Student: What are the two sequences?

Tutor: The target is an IclR helix-turn-helix domain-containing protein from Bradyrhizobium: MPQQPPKLYYIARLWIELSQQLERTMIPSTRARPSARSGLVQVGTAVFIGTVEDRPMTATNVADYIGIPRSTVIRHLRTLRRDGRVQEIGGALYRTSSRQLERMLRQDHRTAVKLVRSTSERLSRS

The starting design is a 65-residue minibinder: MPSPFERFKEKFNRFLASFPDDVSPEEMDRAFRKLIEDSGLNDEDKAYFRAQYRNFRKFLALFSD

The two are predicted to dock like this:
């Protein structure tokens, strides 16, 4: 007989599933070492936020925003640029590439909305 | 065969999903510190999970008044 899970369980499941979705979107190649994946997702997502807000970011801006060393951000930006996820625009500014932006705004948004709505329904019934 | 990192990631995900609704932030932090210190992971992998835990805690804060 299943126990009724606590509300925190559904919130944790949402976090886990959203994090996995972002990994799949940002790191389509499995060449990145497992421990580097968090940094790649964080940097890619920060650049995406800046792009959507029309505030393209430098490596320093990203480092300050997500709280990891600038040198690590620079390495991750190189990987994301090589993989076509971000592009450099003049002045050492970075933005999400047009192709990746479309994926995140249309495909990943739809999936994330479904996850949030499902979680909201579960929380209302628990 | 799953790597030590991947085995611990499964354990970590179960850990995040294990708390009762009345857990305090301090209790969560203590439990996480024990989990990570007992893990046997190298420093790079520990840093990864510490960052993930911090991000999870920020996420949880969105659901607080």
């Amino acid at each position: 007989m299943p126990q009724q899970p606590p509300k925190l369980y559904y919130i944790a499941r949402l976090w886990i599933e959203l994090s996995q979705q972002l990994e799949r979107t940002m790191i389509p190649s499995t060449r990145a070492r497992p421990s580097a994946r968090s940094g790649l997702v964080q940097v890619g997502t920060a650049v995406f936020i800046g792009t959507v807000e029309d505030r393209p970011m430098t490596a320093t801006n990203v480092a300050d925003y997500i709280g990891i060393p600038r040198s690590t951000v620079i390495r991750h930006l190189r990987t994301l640029r090589r993989d076509g996820r971000v592009q450099e625009i003049g002045g050492a500014l970075y933005r999400t590439s047009s192709r990746q932006l479309e994926r995140m705004l249309r495909q990943d948004h739809r999936t994330a909305v479904k996850l949030v709505r499902s979680t909201s329904e579960r929380l209302s019934r628990s | 065969m799953p790597s030590p990192f991947e085995r611990f990631k499964e354990k970590f995900n179960r850990f995040l999903a294990s708390f009762p609704d009345d857990v305090s932030p301090e209790e969560m932090d203590r439990a996480f510190r024990k989990l990570i210190e007992d893990s046997g992971l190298n420093d790079e992998d520990k840093a990864y999970f510490r960052a993930q835990y911090r991000n999870f805690r920020k996420f949880l804060a969105l659901f607080s008044d």

Student: Where do they meet?

Tutor: The binder's first and third helices and a loop lie against the target's helical stretch from K7 to E23, with further contacts at P6 and around P34, S35 and S38. All structures and outcomes here are computed, and no binding has been measured. Each trial makes swaps in the parent, the best design so far.

Student: What do D21M and Y48H do in trial 1?

Tutor: The pair ranks far lower. In the binder's loop, D21 hydrogen-bonds to the backbone of target K7 and L8, which methionine's side chain cannot mimic. Y48, in the third helix, rests against target S35 and S38. The variant has no reliable placement, and either swap could be responsible.

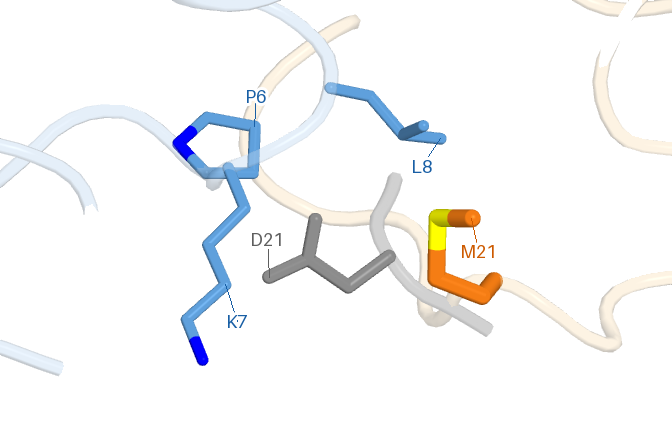
D21M beside target P6, K7 and L8, with the old side chain gray, the new one orange and target residues blue. Only one of the repeated predictions is pictured each time, with dashes for its possible hydrogen bonds; some don't hold up in repeat predictions, and the text doesn't count them.

Student: Trial 2 has E44Q, D45E and L60M.

Tutor: Binding is predicted to weaken greatly. Of these third-helix residues, E44 hydrogen-bonds to target S35, L60 touches target L8 and I11, and D45 makes no consistent contact. Losing a charge or a branched hydrophobic shape might matter, but the new arrangement is too uncertain to tell.

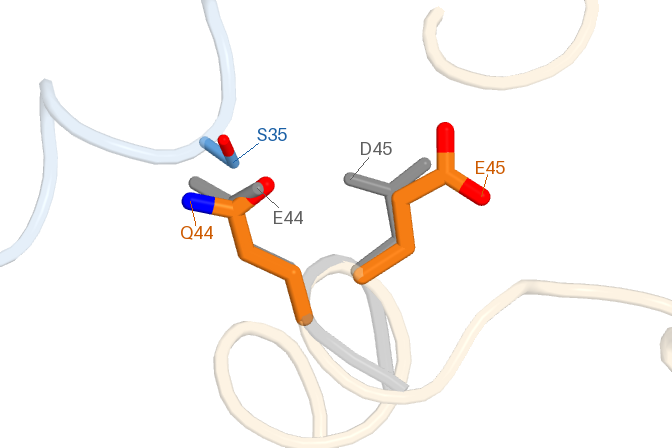
E44Q and D45E overlaid on the parent's pose, with target S35.

Student: And F59Y in trial 3?

Tutor: It ranks about the same, so the parent stays. In the third helix, F59 lies against target I11, L14 and W15. Tyrosine keeps I11 and W15 and adds a hydrogen bond to the I11 backbone. However, it loses L14, and binder L60 loses I11, so gains and losses may cancel.

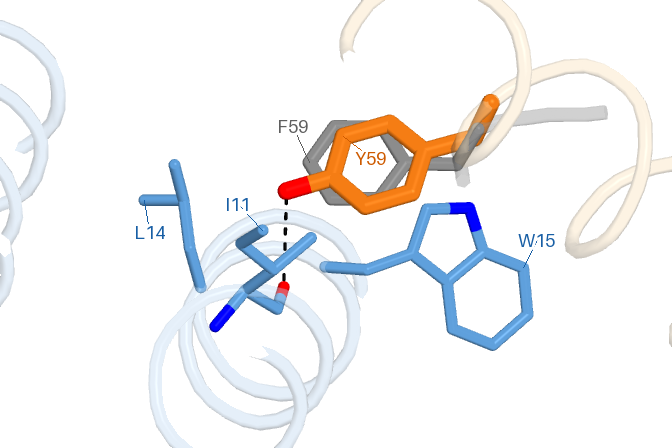
F59Y with target I11, L14 and W15.

Student: What about F56M in trial 4?

Tutor: That swap alone is predicted to weaken binding sharply, leaving the docking uncertain. One turn from F59, the binder's F56 sits against target A12 and W15. Methionine is also hydrophobic, so the ring's flat, rigid shape probably matters.

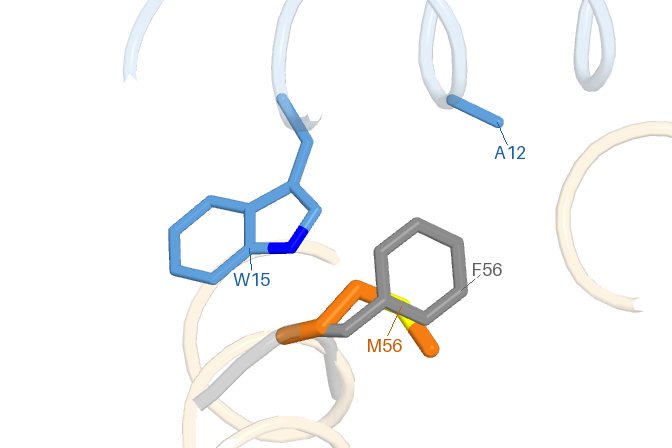
F56M overlaid on the parent's pose, with target A12 and W15.

Student: Trial 5 combines A17W and D21Q.

Tutor: It ranks far lower, with no trustworthy binding geometry. A17, in the first helix, touches target Y9, where tryptophan may be too bulky. Glutamine also lengthens and neutralizes the side chain that meets the target's K7 and L8 backbone. The effects cannot be separated.

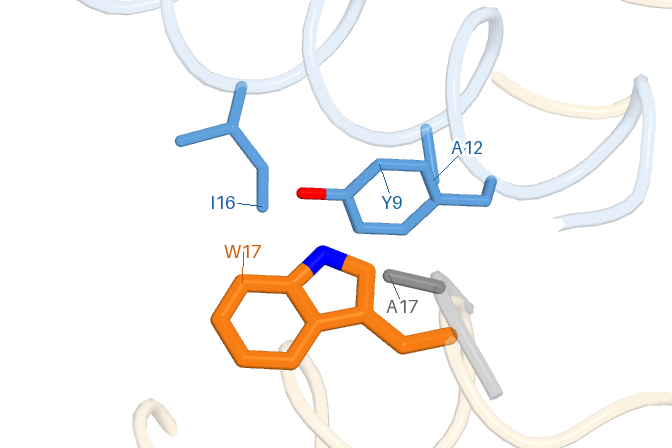
A17W with target Y9, A12 and I16.

Student: How do Y48Q, N55T and F59V fare in trial 6?

Tutor: They are predicted to weaken binding substantially. The binder gives up the ring beside target S35 and S38 and the ring over I11, L14 and W15, while altering another W15 contact at N55. Lost packing is plausible, though the new contacts cannot be read reliably.

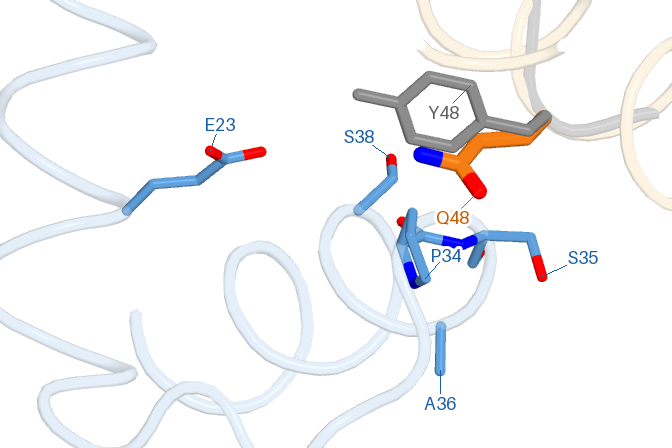
Y48Q overlaid on the parent's pose, with target E23, P34, S35, A36 and S38.

Student: And trial 7, N55R with F63A?

Tutor: This variant ranks much lower and finds no convincing position. Arginine brings length and charge where N55 meets target W15, while alanine removes the ring that covers target I11 from the end of the third helix. Either could hurt.

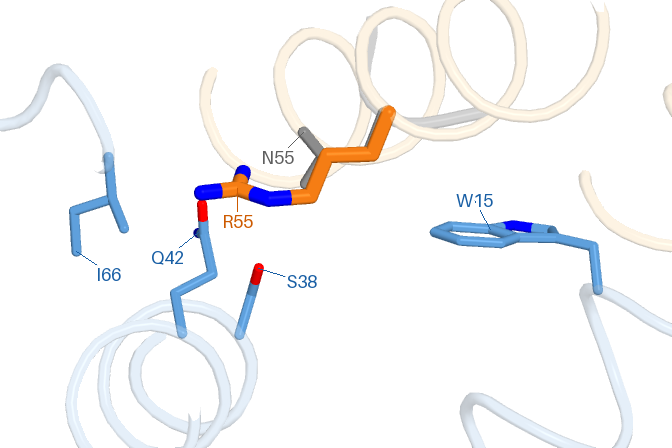
N55R overlaid on the parent's pose, with target W15, S38, Q42 and I66.

Student: Trial 8 is Q52I.

Tutor: Predicted binding weakens greatly, and the placement becomes doubtful. Q52, in the third helix, only grazes target W15 and S38, so its contacts don't explain a loss this large.

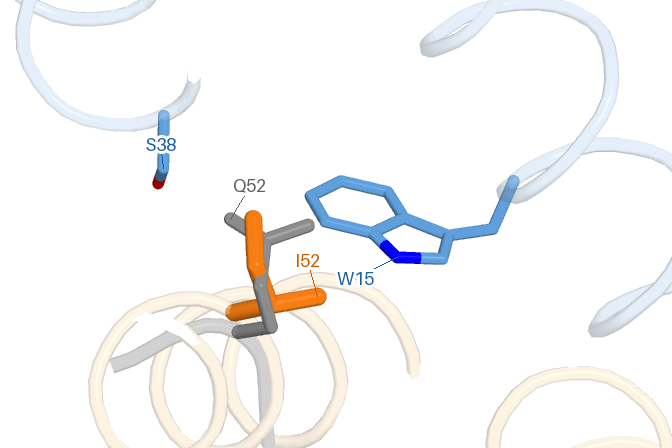
Q52I with target W15 and S38.

Student: What does N13L do in trial 9?

Tutor: It ranks far lower, without a dependable docking. N13, in the first helix, touches target I16. Leucine would seem a natural partner for isoleucine, so that contact offers no explanation. A hydrophobic neighbor evidently doesn't guarantee that a hydrophobic swap helps.

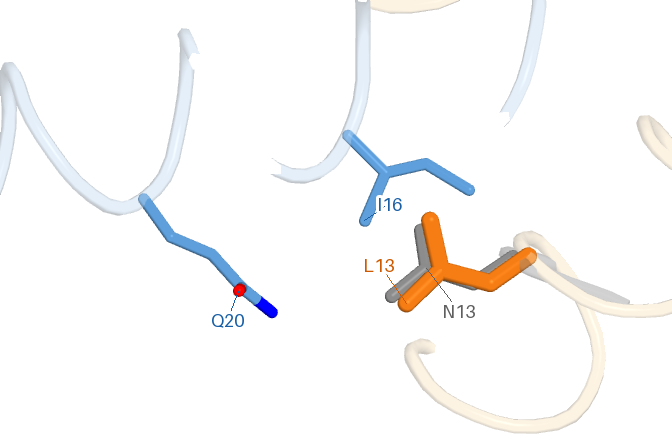
N13L overlaid on the parent's pose, with target I16 and Q20.

Student: And A17T in trial 10?

Tutor: It is predicted to strengthen binding, and this design becomes the parent. Threonine keeps alanine's contact with target Y9 and also reaches A12. A modest enlargement seems to fill spare room, which may be too little for the tryptophan tried earlier.

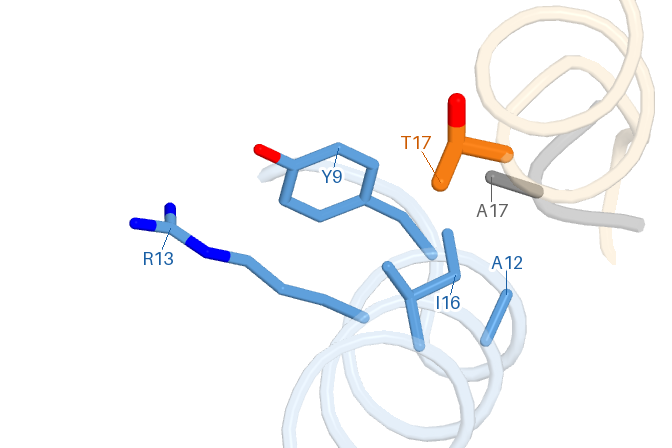
A17T with target Y9, A12, R13 and I16.

Student: Trial 11 brings N13I, E44W and F56V.

Tutor: The result ranks far below the new parent, and its geometry is unreliable. The swaps alter the contact with target I16, replace the carboxylate at S35 and remove the ring against A12 and W15. That last change echoes F56M, but isn't isolated here.

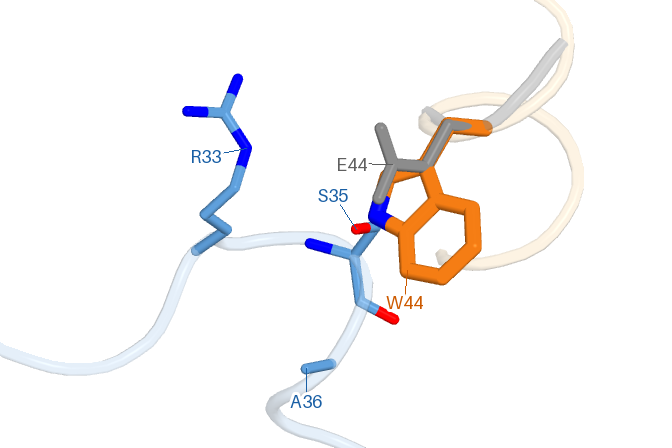
E44W overlaid on the parent's pose, with target R33, S35 and A36.

Student: What of F19M and F59L in trial 12?

Tutor: Together they are predicted to weaken binding severely, with no clear docking. In this parent, loop residue F19 only brushes target P6 and L8, whereas F59 covers I11, L14 and W15. That makes the missing ring at 59 a suspect, although F19 might support the loop.

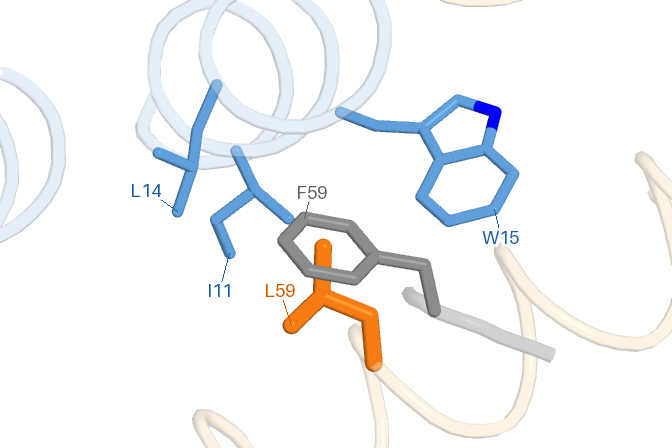
F59L with target I11, L14 and W15.

Student: Trial 13 pairs F19Y with F56H.

Tutor: The pair ranks far lower, and its position is uncertain. Histidine offers target A12 and W15 a smaller, more polar ring, so aromaticity alone may not suffice. The hydroxyl added in the loop at 19 could also contribute.

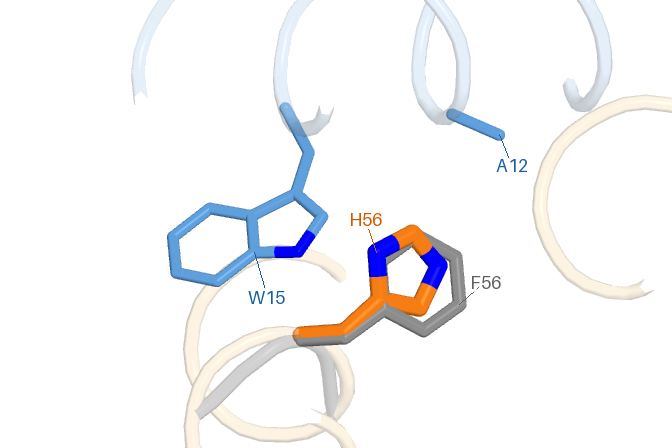
F56H overlaid on the parent's pose, with target A12 and W15.

Student: How about N13K and E44D in trial 14?

Tutor: This design ranks higher, and both swaps are carried forward. Lysine keeps the contact with target I16. Aspartate retains the hydrogen bond to target S35, adds another to its backbone and touches P34, while binder A47 now meets S35. The shorter acid may let the helix sit closer, though neither swap is tested alone.

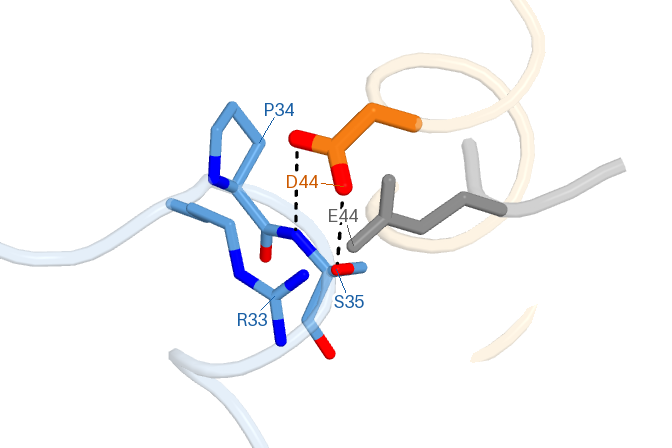
E44D with target R33, P34 and S35.

Student: Trial 15 has D21E, D44Q and F59L.

Tutor: They are predicted to weaken binding greatly, and no placement is credible. Both aspartates that hydrogen-bond to target backbone, at K7 and L8 and at S35, become longer residues. Their reach may matter, but the ring over I11 and W15 disappears too.

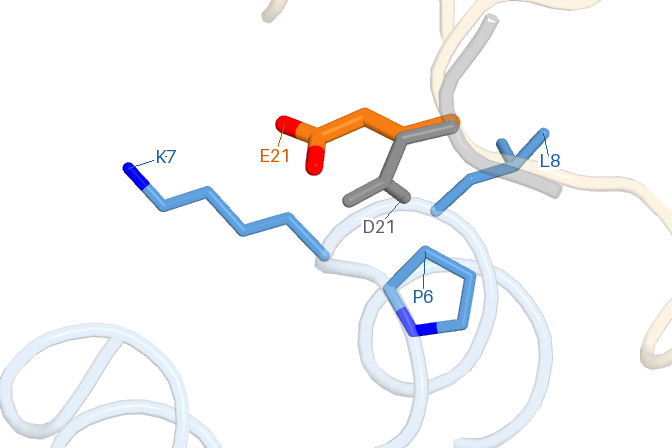
D21E with target P6, K7 and L8.

Student: And F19I with P20Y in trial 16?

Tutor: That ranks far lower, despite new contacts. Both loop positions barely reach the target in the parent. Now I19 meets target L8 and Y20 meets P6, while binder F12 gains W15 and L60 gains I11. But binder D21 loses its packing against K7, D44 its hydrogen bond to the S35 backbone, and Y48 its contact with E23. Reshaping the loop may shift the binder at a net cost.

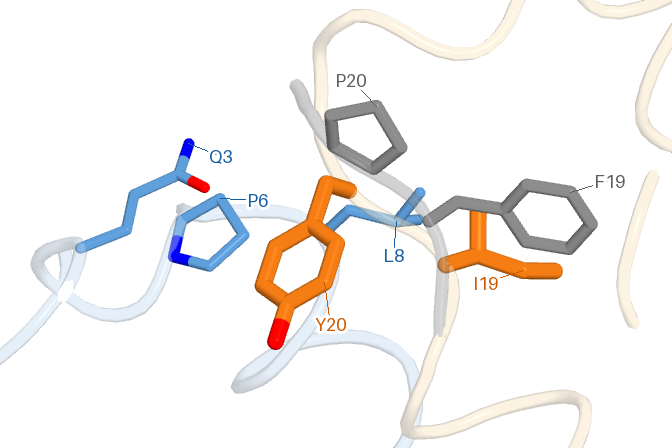
F19I and P20Y with target Q3, P6 and L8.

Student: What do K9F, F59Y and F63V do in trial 17?

Tutor: They are predicted to strengthen binding, and all three are kept. In the first helix, F9 rests against target Q20, which lysine only grazed. Y59 again trades target L14 for a hydrogen bond to the I11 backbone, and the smaller V63 still touches I11. Binder Y48 loses some packing against E23. F59Y alone made little difference in an earlier parent, so the gain may come from the other swaps or the combination.

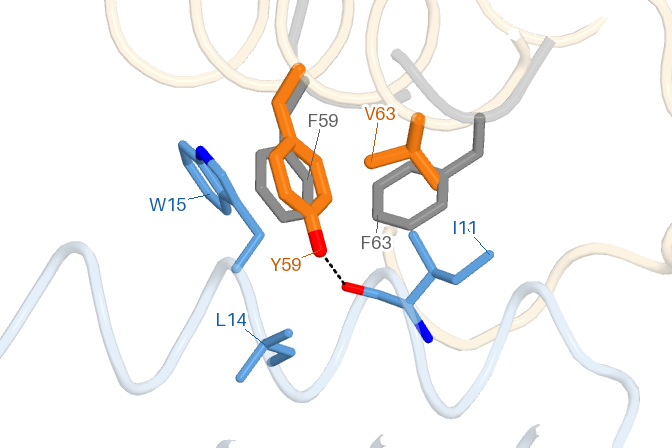
F59Y and F63V with target I11, L14 and W15.

Student: Which design is best overall?

Tutor: The one from trial 17, carrying K9F, N13K, A17T, E44D, F59Y and F63V. It ranks far higher than the start, with a confidently predicted interface: MPSPFERFFEKFKRFLTSFPDDVSPEEMDRAFRKLIEDSGLNDDDKAYFRAQYRNFRKYLALVSD

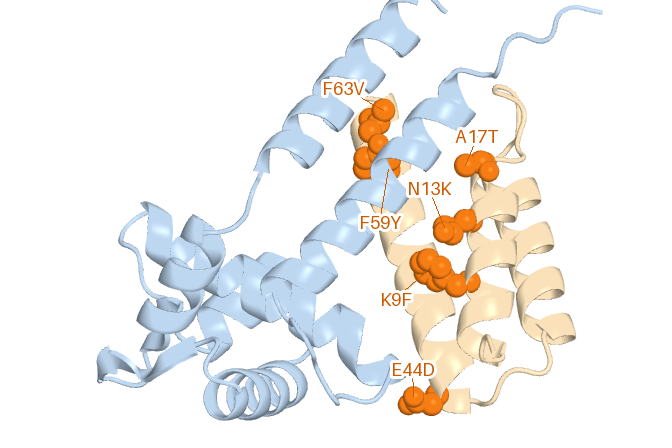
The final complex, with the target pale blue, the binder pale orange and side chains that differ from the start as orange spheres.

Student: So what does this target want from a binder?

Tutor: The predictions favor a hydrophobic face over target L8, I11, A12 and W15: phenylalanine at binder 56, phenylalanine or tyrosine at 59, leucine at 60 and as little as valine at 63. Along the first helix, the best design sets a small threonine at 17 against target Y9 and A12, lysine at 13 against I16 and phenylalanine at 9 against Q20.

Short acids are favored on either side. Binder D21 holds the target's K7 and L8 backbone, while D44 holds S35 and, in the final model, forms a salt bridge with R33. Binder Y48 and N55 add hydrogen bonds to target E23 and S38.

The clearest swaps to avoid are F56M, Q52I and N13L, each predicted to weaken binding greatly by itself. Replacing D21, removing the ring at 48 or 59, putting tryptophan at 17 and reshaping the loop at 19 and 20 also look unfavorable, though that evidence comes only from combined swaps.